# Designing a minibinder against a DUF985 protein

The target is a DUF985 domain-containing protein from leotiomyceta.

Target sequence: MKKSSSIWFAISLLRVSASHGDGPSAQDVIDRLHLEPNPEKGYYRQTFEDAGNLNNRSYSTAIYYLLEGEVGPSYWHRVVDAVEIWHYYAGAPLQLDLSWNNGTATEHKFLGNNIFGNQSPQVIIEKGRWQRATSLGTWTLVGTTVAPGFSEEGFELPGPGFEPNNGR

Starting binder: MEEEEDEDDEEEEKEEFLERIKEIYEELEEMLEGMDLSPAKKKRQYMFLRIQYKSFTKYAPKYGVDLDEWEEFEEEFLELAKKLQ

All structures and outcomes here are computed predictions, untested by experiment.

## F48Q

Phe48, in the binder's second helix, rests against target Pro39 and Tyr44. F48Q seems to diminish predicted affinity sharply. The mutant has no reliable pose, so its contacts cannot be read. A flexible, polar amide is probably a poor substitute for a flat ring here.

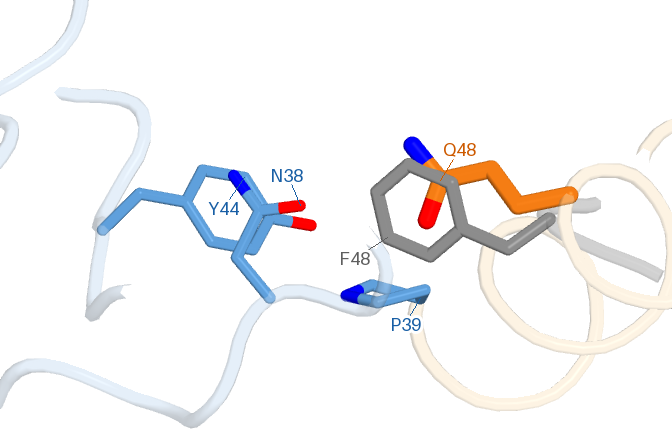
F48Q near target Asn38, Pro39 and Tyr44, with the old side chain gray, the new one orange and target residues blue. Only one of the repeated predictions is pictured each time, with dashes for its possible hydrogen bonds; a bond that most other predictions lack is treated as absent in the text.

## K58A

Binder Lys58, also in helix 2, forms a salt bridge with target Glu156 but sits near the like-charged Arg78. What is modeled here is K58A, and it appears to impair binding. Alanine makes no lasting contact, and binder Gln52 leaves target Leu157. The salt bridge likely outweighs any repulsion from Arg78.

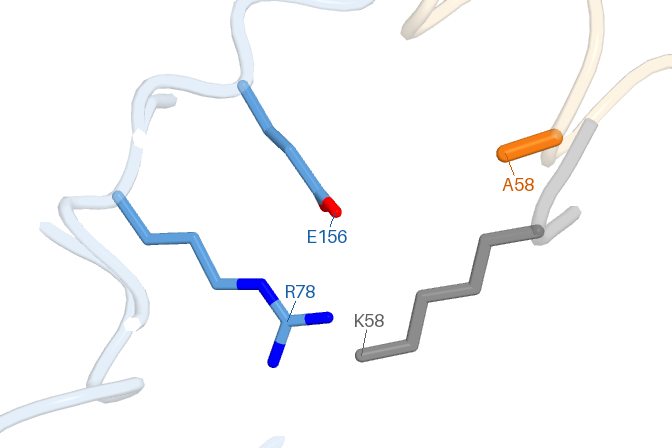
K58A beside target Arg78 and Glu156.

## Q52S

Binder Gln52, midway along helix 2, leans on target Leu157. In terms of predicted binding, Q52S makes the binder inferior to the baseline. Its placement on the target becomes uncertain. Serine may be too short to reach the surface, and it also favors helices less than glutamine.

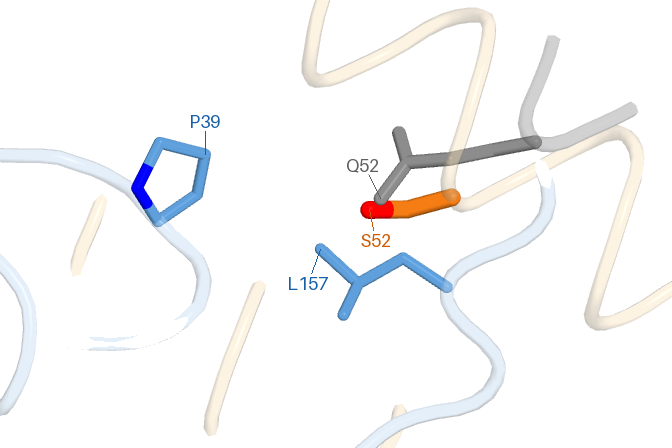
Q52S with target Pro39 and Leu157.

## F48H

This swap puts a smaller, polar ring in place of binder Phe48, which touches target Pro39 and Tyr44. Predicted affinity annotation (F48H): improvement over the baseline. His48 keeps the packing and adds a hydrogen bond to Tyr44, while binder Phe56 picks up target Gly159. Histidine probably succeeds by pairing polarity with the flat shape that glutamine lacks. This mutant becomes the baseline.

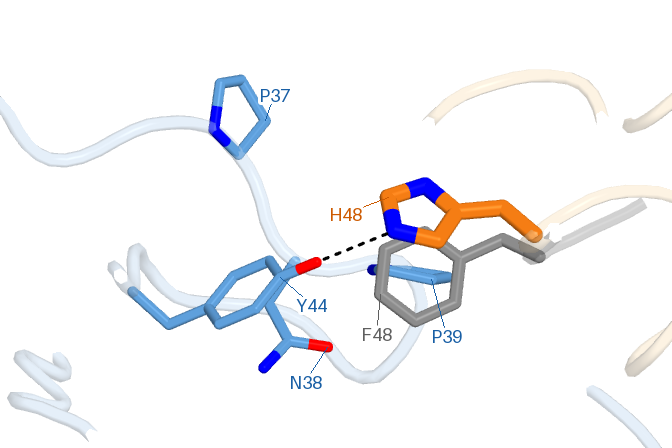
F48H among target Pro37, Asn38, Pro39 and Tyr44.

## R50K + Q52W + Y63K

Binder Arg50 pairs with target Glu152, Gln52 now touches Pro39, and Tyr63, in a binder loop, grazes Phe162. The predicted call on R50K + Q52W + Y63K is that it reduces binding. Lys50 keeps the salt bridge, Lys63 has no stable partner, and Trp52 spreads over target Pro39, Tyr75, Leu157, Gly159 and Pro160. Binder Tyr59, however, loses target Trp130 and Phe162. The bulky tryptophan may displace useful packing, though no swap can be blamed individually.

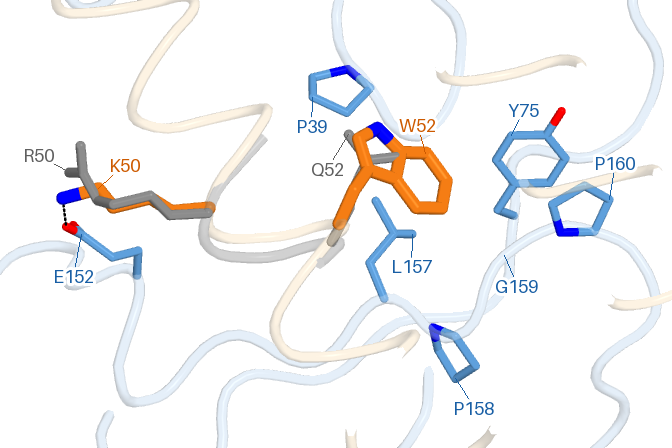
Q52W and R50K, with the old binder laid onto the new pose, near target Pro39, Tyr75, Glu152 and Leu157 to Pro160.

## R20Y

Arg20, in the binder's first helix, touches target Pro160. The computed verdict on the R20Y variant is an improved binder. Tyr20 covers target Tyr75, Gly159 and Pro160, while binder Phe56 gives up Gly159. An aromatic ring plausibly suits this uncharged patch better than arginine does. The swap joins F48H in the baseline.

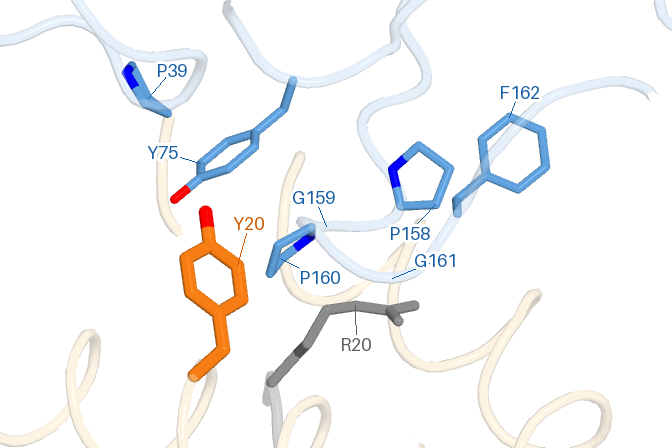
R20Y with target Pro39, Tyr75 and Pro158 to Phe162.

## Q52M + Y63P + E74V

Binder Gln52 touches target Pro39, Tyr63 now hydrogen-bonds to the backbone of Gly161 and Phe162, and Glu74, in helix 3, has no regular partner. Q52M + Y63P + E74V seems to enhance predicted affinity. Met52 stays on Pro39, while Pro63 and Val74 make no persistent contact. Binder Arg50 gains packing on Glu152 and Ser55 on Glu156 and Pro158, but Tyr20 comes away from the target. The binder may be seating differently, with the credit impossible to divide. All three swaps enter the baseline.

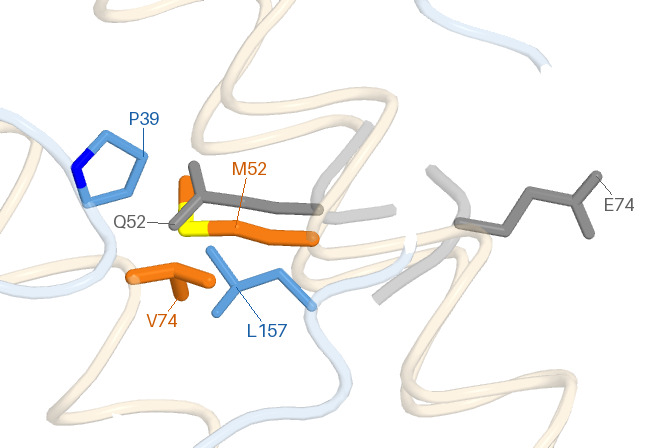
Q52M and E74V, shown with target Pro39 and Leu157.

## K62P

Lys62, in the binder loop after helix 2, has no steady hold on the target. Modeled next is K62P, which appears to leave binding essentially unaffected. Proline is equally uninvolved, and the loop apparently tolerates its rigidity. Some helix 3 contacts shift, but the baseline stands.

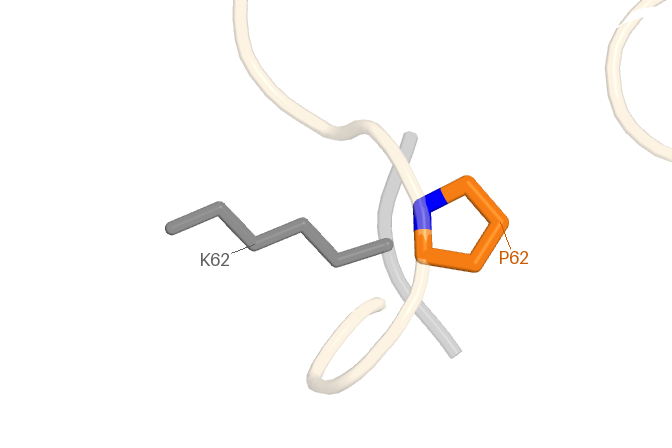
K62P, with no target residue close enough to draw.

## F77Y

Binder Phe77, in helix 3, lies against target Pro37, Asn38 and Pro39. For predicted binding, F77Y puts the binder about on par with the baseline. Tyrosine covers the same residues, suggesting that the ring does the work and the hydroxyl adds little. Phe77 stays.

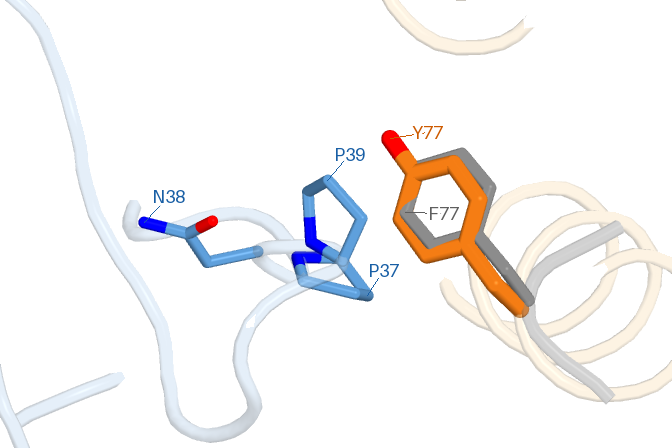
F77Y against target Pro37, Asn38 and Pro39.

## Y20E + S55A + Y59D

Binder Tyr20 is now off the interface. Ser55 lies along target Glu156 to Pro158 and hydrogen-bonds to the Leu157 backbone. Tyr59 packs against Trp130, Glu156, Pro158 and Phe162, with hydrogen bonds to Arg78 and Glu156. Predicted affinity annotation (Y20E + S55A + Y59D): steep decline from the baseline.

Glu20 remains unengaged, Ala55 keeps its packing without the hydrogen bond, and Asp59 holds none of the tyrosine's contacts. Trading that ring for a short acid near Glu156 is the likeliest cause, although the swaps are not tested separately.

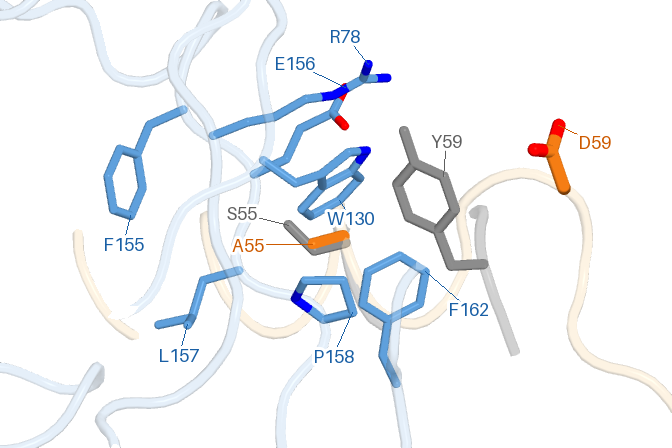
S55A and Y59D among target Arg78, Trp130, Phe155 to Pro158 and Phe162.

## F73M

Binder Phe73, in helix 3, covers target Tyr75, Leu157, Gly159 and Pro160. The predicted call on F73M is that it does little to binding. Met73 retains all but Leu157, so a flexible hydrophobic chain can apparently stand in for the ring. The baseline keeps Phe73.

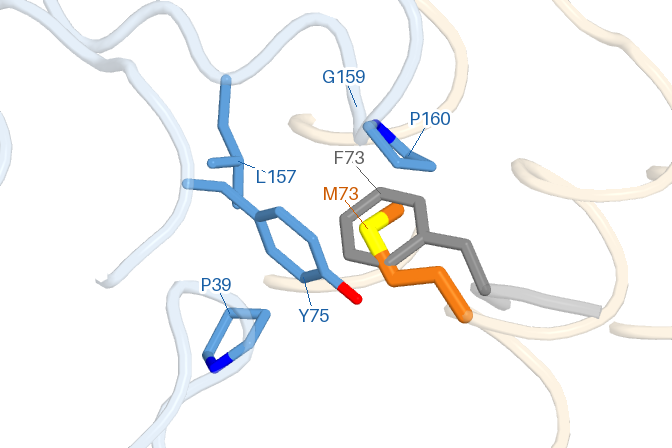
F73M near target Pro39, Tyr75, Leu157, Gly159 and Pro160.

## E33K

Glu33, late in binder helix 1, makes no lasting target contact. The computed verdict on the E33K variant is a roughly equivalent binder. Lysine also finds no partner, which likely explains why reversing the charge matters so little. The swap is not kept.

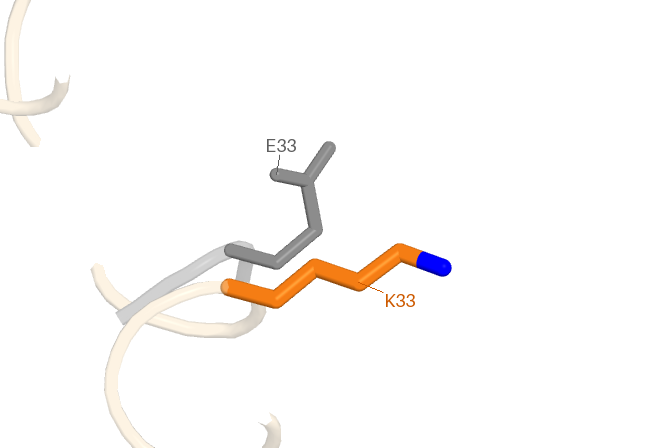
E33K, with no target residue near enough to show.

## Q45G

Binder Gln45, early in helix 2, only brushes target Glu36. Q45G seems to leave predicted affinity largely intact. Glycine loses that contact, while binder Arg44 gains packing on Glu36. The glutamine probably contributes little, but it remains in the baseline.

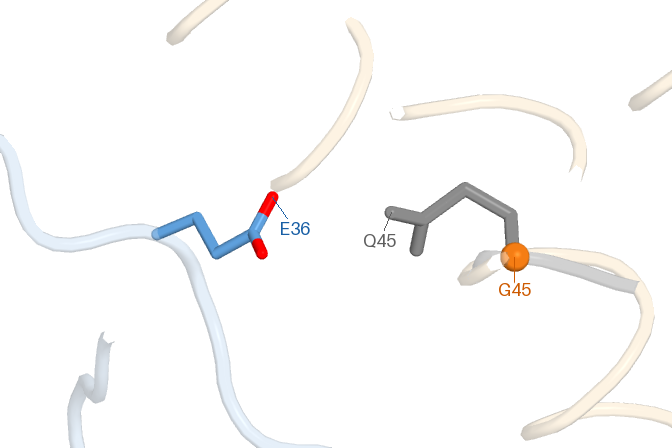
Q45G beside target Glu36.

## G34K

Gly34, at the end of binder helix 1, does not engage the target. The change modeled is G34K, and it appears to leave binding about the same. Lys34 makes no stable contact either, and the position seems too peripheral to matter. The baseline is unchanged.

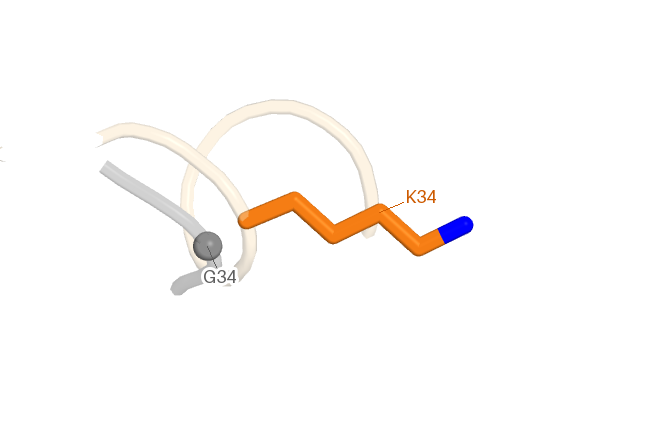
G34K, with no target residue in drawing range.

## H48V

Binder His48 packs against target Pro39 and Tyr44 and hydrogen-bonds to the latter. In terms of predicted binding, H48V leaves the binder inferior to the baseline. Valine reaches Pro39 but loses Tyr44, and a new hydrogen bond from binder Glu76 to target Tyr75 does not compensate. As with glutamine, the missing ring is a likely reason. His48 stays.

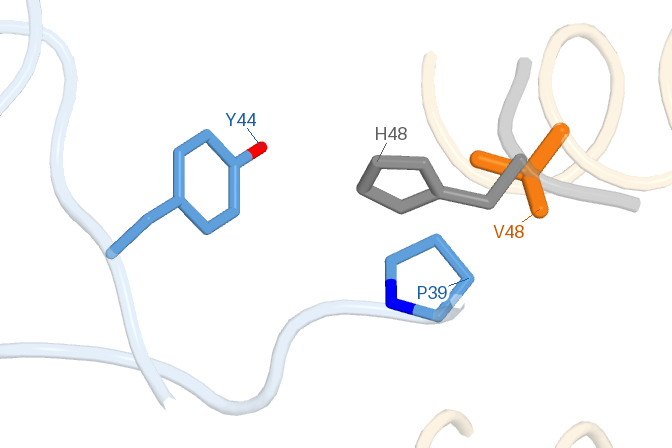
H48V with target Pro39 and Tyr44.

## The resulting design

The best design carries R20Y + F48H + Q52M + Y63P + E74V. It is predicted to bind far better than the starting binder, with a confidently modeled interface.

Final binder: MEEEEDEDDEEEEKEEFLEYIKEIYEELEEMLEGMDLSPAKKKRQYMHLRIMYKSFTKYAPKPGVDLDEWEEFVEEFLELAKKLQ

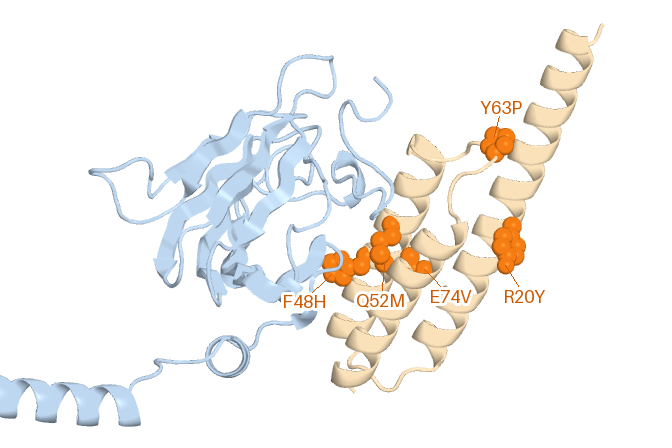
The final complex, with the target pale blue, the binder pale orange and side chains that differ from the start as orange spheres.

## What the target wants

The predictions favor an interface centered on binder helix 2. Position 48 does best with a ring against target Pro39 and Tyr44, particularly histidine with its hydrogen bond. Lys58 supplies a useful positive charge beside Glu156. Ser55 and Tyr59 appear to anchor the target loop around Glu156 to Pro158, though they are only tested within a combined mutant. Met52, on Pro39, likewise comes from a grouped change. Binder Met47 and Ile51 add hydrophobic packing near target Phe150 and Phe155, and Arg44 and Arg50 pair with Glu36 and Glu152.

Helix 3 contributes nonpolar surface, with phenylalanine or methionine at 73, an aromatic ring at 77, and Leu80 and Leu84 on target Pro37. Tyr20 helps when introduced but has no steady contact in the final pose. Binder positions 33, 34, 45 and 62 tolerate the swaps tried.

The models argue against glutamine or valine at 48, serine at 52 and alanine at 58. Less certainly, they disfavor tryptophan at 52 and replacing Tyr59 with a short acid.